# Antibody design against a putative Fis-like DNA-binding protein

Target, a bacterial putative Fis-like DNA-binding protein: MKRSNELSDCVKRSLERYFKDMDGEKPTSIYEMVLKNIEKPMIETVLGKAAGNLSLASQMLGVTRNTLRKKMQQLRIKG

Starting Fv, with the heavy chain (HC) and light chain (LC) each numbered sequentially: VH: QVQLQQSDAELVKPGASVKISCKASGYNFTNFNLHWAKQKPEQGLEWIGYIYVFRDETKYNEKFKGKATLTADKSSSTAYMQLNSLTSEDSAVYFCKRGAYSHWGQGTTLTVSS VL: DIQMTQSPASLSVSVGETVTITCRASENIKSELAWYQQKQGKSPQLLVYAASKLKDGVPSRFSGSGSGTQYSLKINSLQSEDFGSYYCQHSKNYPLTFGGGTRLEIK

The two are predicted to dock like this:
Amino acid sequence: MKRSNELSDCVKRSLERYFKDMDGEKPTSIYEMVLKNIEKPMIETVLGKAAGNLSLASQMLGVTRNTLRKKMQQLRIKG
Amino acid sequence: QVQLQQSDAELVKPGASVKISCKASGYNFTNFNLHWAKQKPEQGLEWIGYIYVFRDETKYNEKFKGKATLTADKSSSTAYMQLNSLTSEDSAVYFCKRGAYSHWGQGTTLTVSS
Amino acid sequence: DIQMTQSPASLSVSVGETVTITCRASENIKSELAWYQQKQGKSPQLLVYAASKLKDGVPSRFSGSGSGTQYSLKINSLQSEDFGSYYCQHSKNYPLTFGGGTRLEIK
């Protein structure tokens, strides 16, 4: 019996729907699109758990504080 | 559920500029090309170009370079097409659409009165 | 640019007849072709994409076929709501181009 991976299944379903919605038009940015769409809710959720503390959030995310700031700016997340 | 709501019909003088809007809802605005097309009475459809907000990318039909400028406002999920130096040849119905094929806006009639 | 030559330009037919509209591309478009129906005063509506795939909700009396440079839209047992204009469009490369249209009129 194969165990499902909830995050993996969500990505697969989302991409299958995206290809259907394209109606045959060829996508050009799937890799970056998936990363950005996942990164924003991930960072927002961890920031919430860290009560806005960037040092704690960066530690939880496993990235540098500088990297976290750059991603927040790129994703338009308010610190 | 996908909707593209275009701005109202315009009546303008030759030489003026106009900016037609296309407000998107019911889908992720940045993830799809938003195309524009022109339809003159008694003539077929012409593709103008697209804007792809995700990469801030535009592509134009060479015929419309210099005539049309495509922009978008991500925060309002609204695309814009500006048409410059209008002549009677620009009188047409203009459509926005999501993707190459489906989900067309209702059209915006532009009349350039000489 | 790929030119799309659509024929006939107009067609006068009766309800119940079978109609075929054709598009010829100036080069191989590898079945990257759509068909639209447009009622007077309305936006075009997708009927067929990828040359032969029916858009959900389109009646089965419509069918698309063809490959390479030659493509057709067939309407079996034409109904009163089918009158209007029809266009093909390729999406093989840019610019996207449309056929000149076919006006389908009641006889």

Every structure and outcome here was predicted by a model, and none was measured in an experiment.

## HC loops 2 and 3 and LC loop 2

The first design made the change HC F54→S in CDR-H2, where the phenylalanine had rested against target S29, E32, M33 and K36. It ranked far worse than the start. The model could not place the antibody reliably, which suggested that in this background the ring gave support that serine alone could not replace.

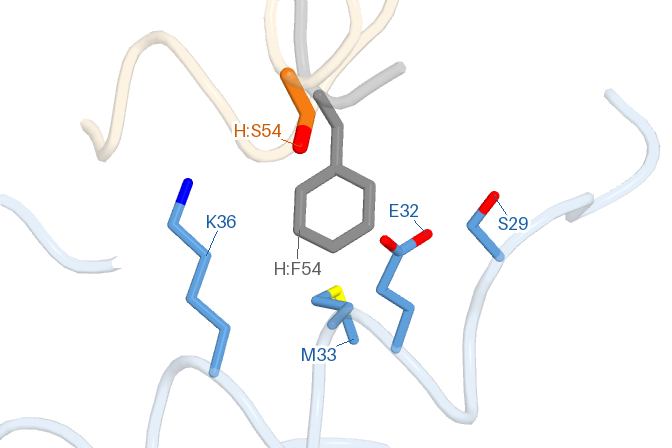
HC F54→S, with the old side chain in gray, the new one in orange, and target S29, E32, M33 and K36 in blue. Only one of the repeated predictions is pictured each time, with dashes for its possible hydrogen bonds; the description keeps to bonds found in a majority of the models.

HC G99→I replaced a CDR-H3 glycine that only grazed target E25. The ranking hardly moved, so the starting sequence stayed. Isoleucine packed against target M22 and E25, but HC A100 lost its packing on E25, and gain and loss may have cancelled.

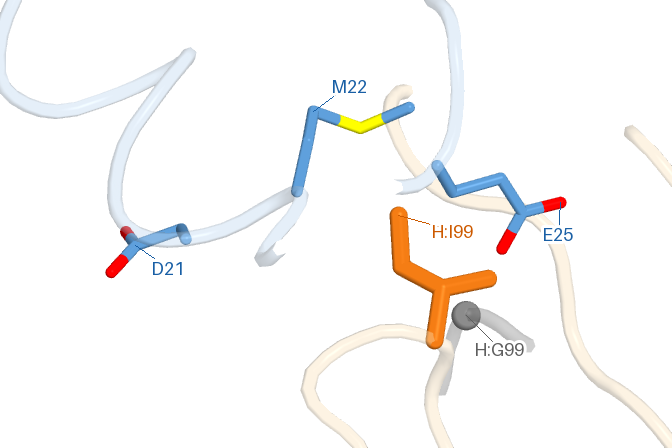
HC G99→I beside target D21, M22 and E25.

In CDR-L2, LC D56→E lengthened an acid that formed a salt bridge with target K20. Predicted binding was essentially unchanged, and the change was not kept. Glutamate made the same bridge, so either length apparently served.

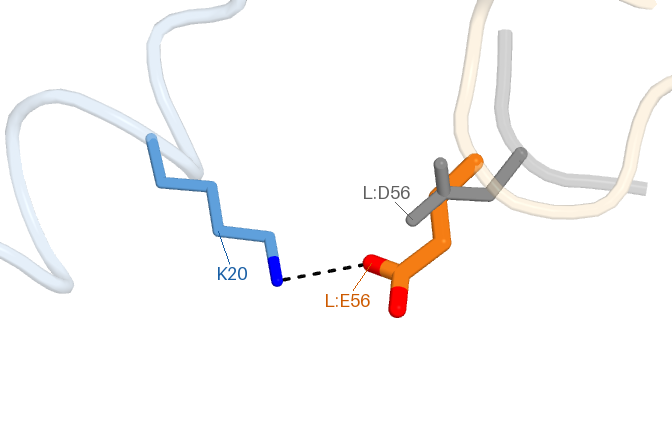
LC D56→E beside target K20.

The next design combined HC F54→L/G99→I/A100→G. HC F54 had covered target S29, E32, M33 and K36, HC G99 had brushed target E25, and HC A100 had held E25 through packing and a backbone hydrogen bond. This ranked better and became the best design so far. Leucine lay against target M33 and K36, with its backbone bonding to K36, while isoleucine met target M22 and E25 and glycine kept the backbone bond. HC N31 gained a hydrogen bond to target N37. Target E25 traded its bonds with HC N33 and H35 for packing with HC Y101 and LC S91. Glycine may have helped the loop accommodate isoleucine, but the changes cannot be credited separately.

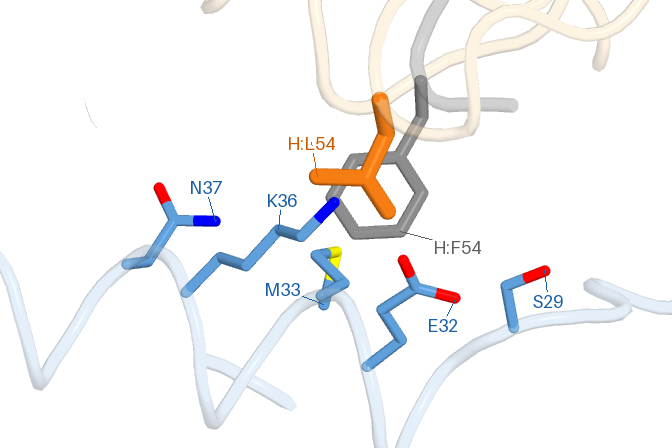
HC F54→L with target S29, E32, M33, K36 and N37.

## HC loop 1 and the target stretch from Y18 to E25

HC N31→G/F32→W/Y101→R was built on that design. HC N31 had bonded to target N37 and, through its backbone, Y18, while leaning on M33. HC F32 had contacted target Y18 and M22, and HC Y101 target D23 and E25. The combination was predicted to weaken binding. Tryptophan and arginine preserved the packing and added contacts, but glycine only skimmed its neighbors, and HC L54 and R55 lost hydrogen bonds. Those losses plausibly outweighed the gains.

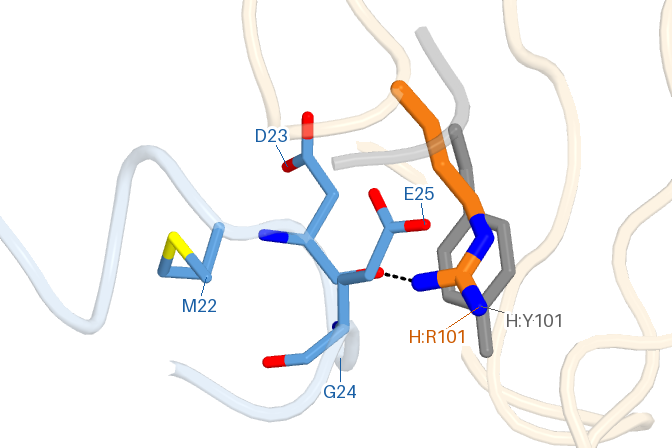
HC Y101→R with target M22, D23, G24 and E25.

HC N31→H altered only the asparagine that touched target Y18, M33 and N37. By the model, this design was less likely to bind. No dependable binding arrangement emerged, so it is only a guess that the ring fitted poorly where a compact amide had sat.

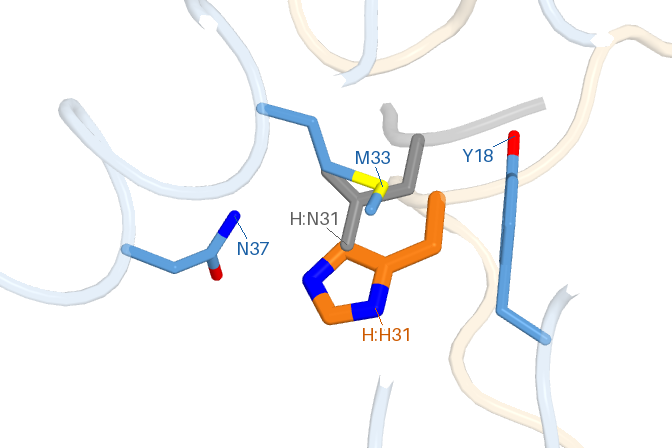
HC N31→H among target Y18, M33 and N37.

In HC Y52→T/HC Y101→W/LC L96→F, the first tyrosine had rested on target S29, the second on D23 and E25, and the leucine had scarcely reached E25. The design ranked worse. Tryptophan retained the packing and bonded to the backbone of target D23, but threonine only grazed target T28 and phenylalanine remained peripheral. Losing the ring at HC 52 was one possible cause, although HC L54 and LC S91 also lost contacts.

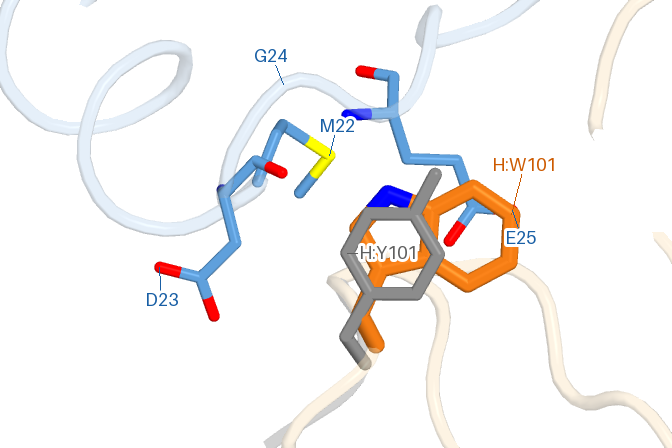
HC Y101→W with target M22, D23, G24 and E25.

HC F32→Y added a hydroxyl to the ring lying against target Y18 and M22. It was predicted to strengthen binding greatly and was carried forward. Tyrosine kept that packing while also touching and hydrogen bonding to target D21. The backbones of HC Y101 and S102 gained bonds to target D23, though HC R98 lost its bond to the backbone of D21. The likely benefit was a donor for the acid, added without giving up the aromatic surface.

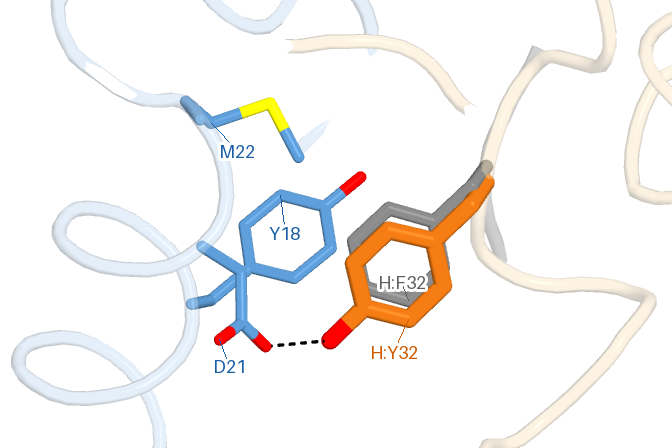
HC F32→Y with target Y18, D21 and M22.

## The third loops and HC position 54

In CDR-L3, LC S91→P replaced a serine that sat against target E25. It ranked far below the best design so far. Proline made only glancing contact, and HC Y101 lost its backbone bond to target D23, although HC K97 gained a salt bridge to target E25. The mixed contacts did not explain so large a drop, but proline's rigid backbone may have distorted the loop.

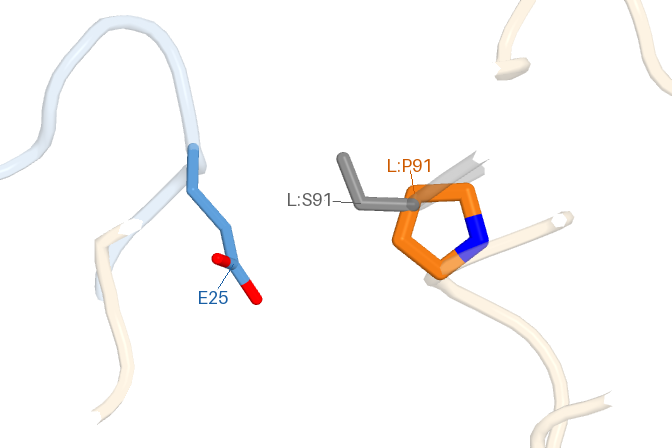
LC S91→P beside target E25.

Next came HC L54→M/G100→L/Y101→F. The leucine had engaged target M33 and K36, the glycine backbone E25, and the tyrosine D23 and E25. The model judged binding much less likely and found no convincing placement. Crowding at HC 100 was a possible reason, but there were no contacts to check it against.

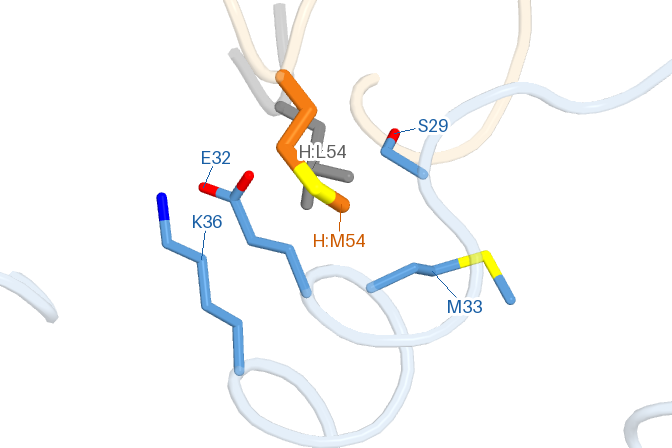
HC L54→M with target S29, E32, M33 and K36.

HC L54→Y/HC S102→L/LC K55→R changed the same leucine along with partners of target D23, to which the serine had offered hydrogen bonds and the lysine a salt bridge. This was predicted to impair binding severely. Tyrosine spread over target E32, M33 and K36, but the new leucine kept only the backbone bond and arginine made no lasting contact. Leaving target D23 short of polar partners probably contributed.

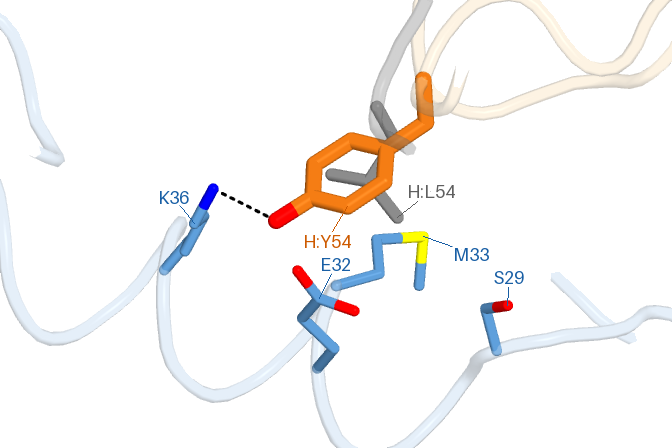
HC L54→Y with target S29, E32, M33 and K36.

In HC L54→S/E57→L/Y101→H, the old leucine had contacted target M33 and K36, the glutamate had no regular partner, and the tyrosine had engaged target D23 and E25. The design ranked better and took over as the best design so far. Serine bonded to target E32 and touched K36, histidine kept the contacts with target D23, and HC L57 stayed unengaged. New hydrogen bonds joined HC T30 and N31 to target K36, and HC N33 to target T28. Serine at HC 54 had fared badly in the starting sequence, so its value seemed to depend on its surroundings, here a wider polar network. The gain belonged to the changes as a set.

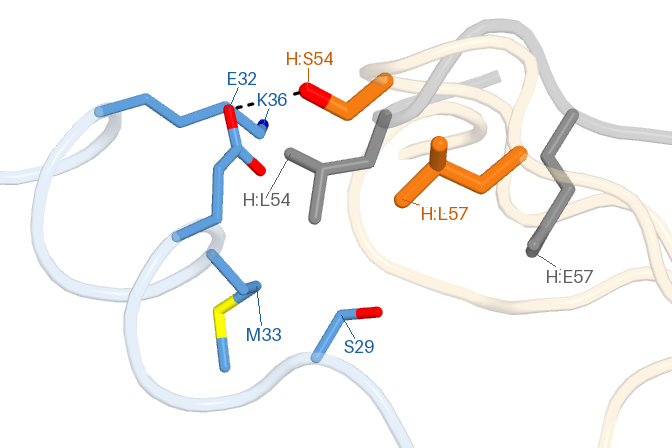
HC L54→S/E57→L with target S29, E32, M33 and K36.

## Around target D21, D23 and E25

HC K97→D/LC Y49→F/LC S91→G followed. The lysine had formed a salt bridge with target E25, the framework tyrosine had leaned on target D23, and the serine had touched target E25 while its backbone bonded to K26. Predicted binding weakened sharply, and the model gave no trustworthy complex. An acid facing target E25 was the obvious suspect, though it was not tested alone.

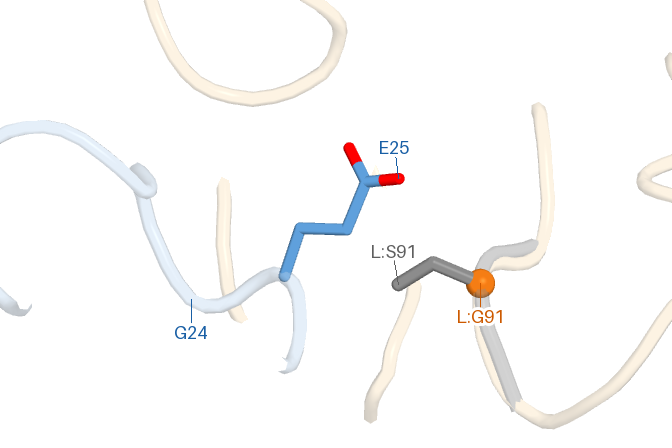
LC S91→G, laid onto the earlier design's pose, with target G24 and E25.

HC Y50→N/Y52→S/G100→E replaced a ring on target T28, another on S29 and E32, and the glycine whose backbone bonded to E25. It ranked far worse. Its position on the target was uncertain, and either lost aromatic surface or a new negative charge near target E25 could have been responsible.

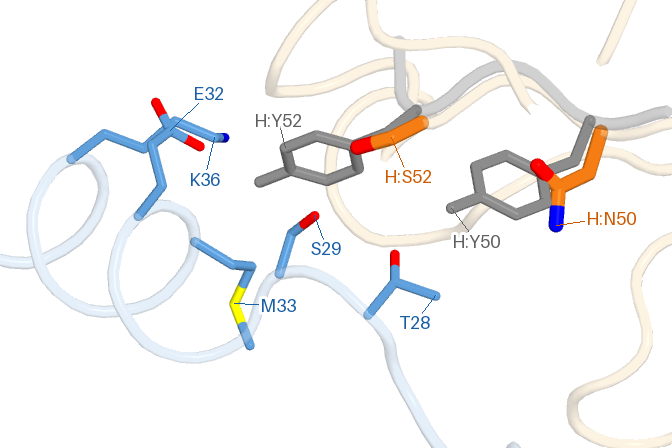
HC Y50→N/Y52→S, laid onto the earlier design's pose, with target T28, S29, E32, M33 and K36.

HC R98→E reversed the charge of a CDR-H3 arginine that had lain against target D21 and formed a salt bridge with it. Binding became far less likely, by the model. No reliable structure resulted, but turning attraction into repulsion was the simplest explanation.

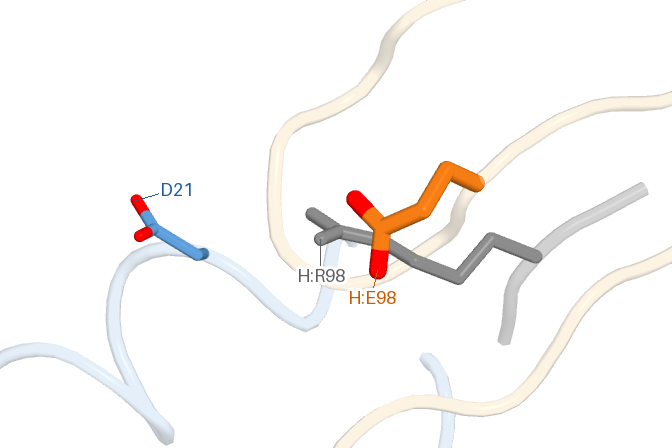
HC R98→E beside target D21.

HC Y32→R/HC R98→K/LC S91→T changed the tyrosine on target Y18, D21 and M22, the arginine paired with D21, and the serine at E25 and K26. The result ranked far worse. Yet both new basic residues formed salt bridges with target D21, and threonine kept serine's contacts. HC T30 and N31 lost their bonds to target K36, and HC N31 its bond to target N37, so a disturbed CDR-H1 may have cost more than the extra charge pairing returned.

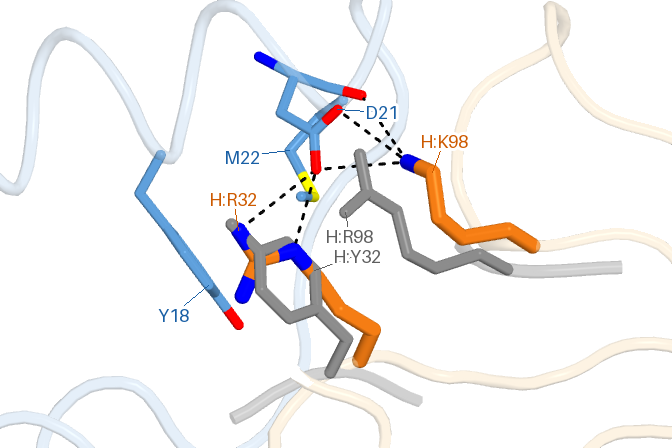
HC Y32→R/R98→K with target Y18, D21 and M22.

## HC position 52 and the helix around target E32

HC Y52→F removed the hydroxyl from a tyrosine that packed against target S29 and E32 and hydrogen bonded to E32. It was predicted to impair binding. Phenylalanine touched only target S29, and HC S54 also lost its bond to target E32, suggesting that the hydroxyl helped organize this polar patch.

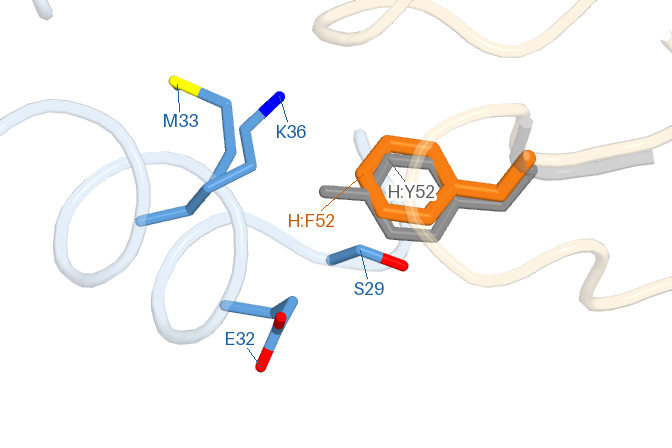
HC Y52→F with target S29, E32, M33 and K36.

In HC N31→K/Y52→L/H101→F, the asparagine had contacted target Y18, M33, K36 and N37, the tyrosine S29 and E32, and the histidine D23. The model predicted much weaker binding. Lysine kept all but the bond to target K36, leucine only brushed target T28 and S29, and phenylalanine lay on target D23 and E25 without the backbone bond. HC T30 and S54 lost hydrogen bonds too, so broad erosion of the polar network was the likely cause.

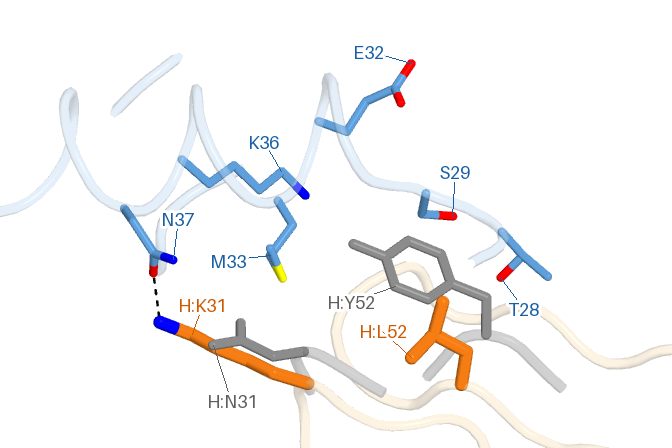
HC N31→K/Y52→L with target T28, S29, E32, M33, K36 and N37.

## The whole interface

The best design overall carried HC F32→Y/F54→S/E57→L/G99→I/A100→G/Y101→H with an unchanged LC. It ranked far better than the start, and its interface was predicted with confidence.

Its sequence: VH: QVQLQQSDAELVKPGASVKISCKASGYNFTNYNLHWAKQKPEQGLEWIGYIYVSRDLTKYNEKFKGKATLTADKSSSTAYMQLNSLTSEDSAVYFCKRIGHSHWGQGTTLTVSS VL: DIQMTQSPASLSVSVGETVTITCRASENIKSELAWYQQKQGKSPQLLVYAASKLKDGVPSRFSGSGSGTQYSLKINSLQSEDFGSYYCQHSKNYPLTFGGGTRLEIK

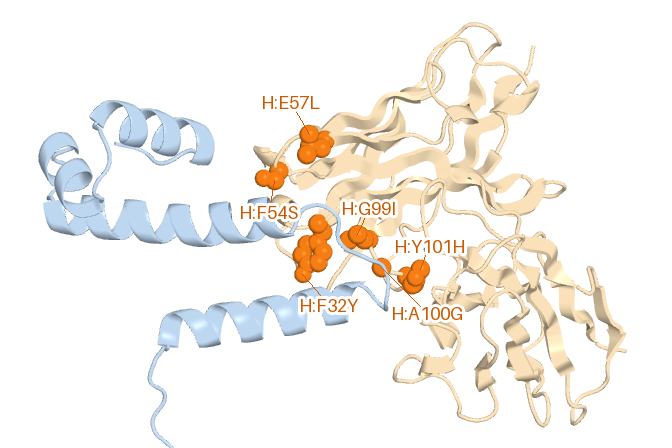
The final complex, with the target in pale blue, the binder in pale orange, and side chains that differ from the start as orange spheres.

The predictions favored a binder that met the target's acids with donors and positive charges. Target D21 paired with HC Y32 and R98, target D23 with HC H101, HC S102 and LC K55, target E25 with HC K97 and the HC G100 backbone, and target E32 with HC Y52, S54 and R55. Single changes gave the clearest support for tyrosine over phenylalanine at HC 32 and 52, arginine over glutamate at HC 98, and asparagine over histidine at HC 31.

Evidence from combinations favored hydrophobic isoleucine at HC 99 against target M22, with glycine beside it. HC 54 depended on context: serine was disfavored alone at the start, but belonged to the best design once other positions had changed.

The predictions argued against acids in HC loop 3 near target D21 and E25, proline at LC 91 and, less directly, bulk at HC 100 or removal of the polar partners of target D23. They favored adding contacts while preserving the surrounding hydrogen bonds, since a new salt bridge or more packing did not by itself ensure a better rank.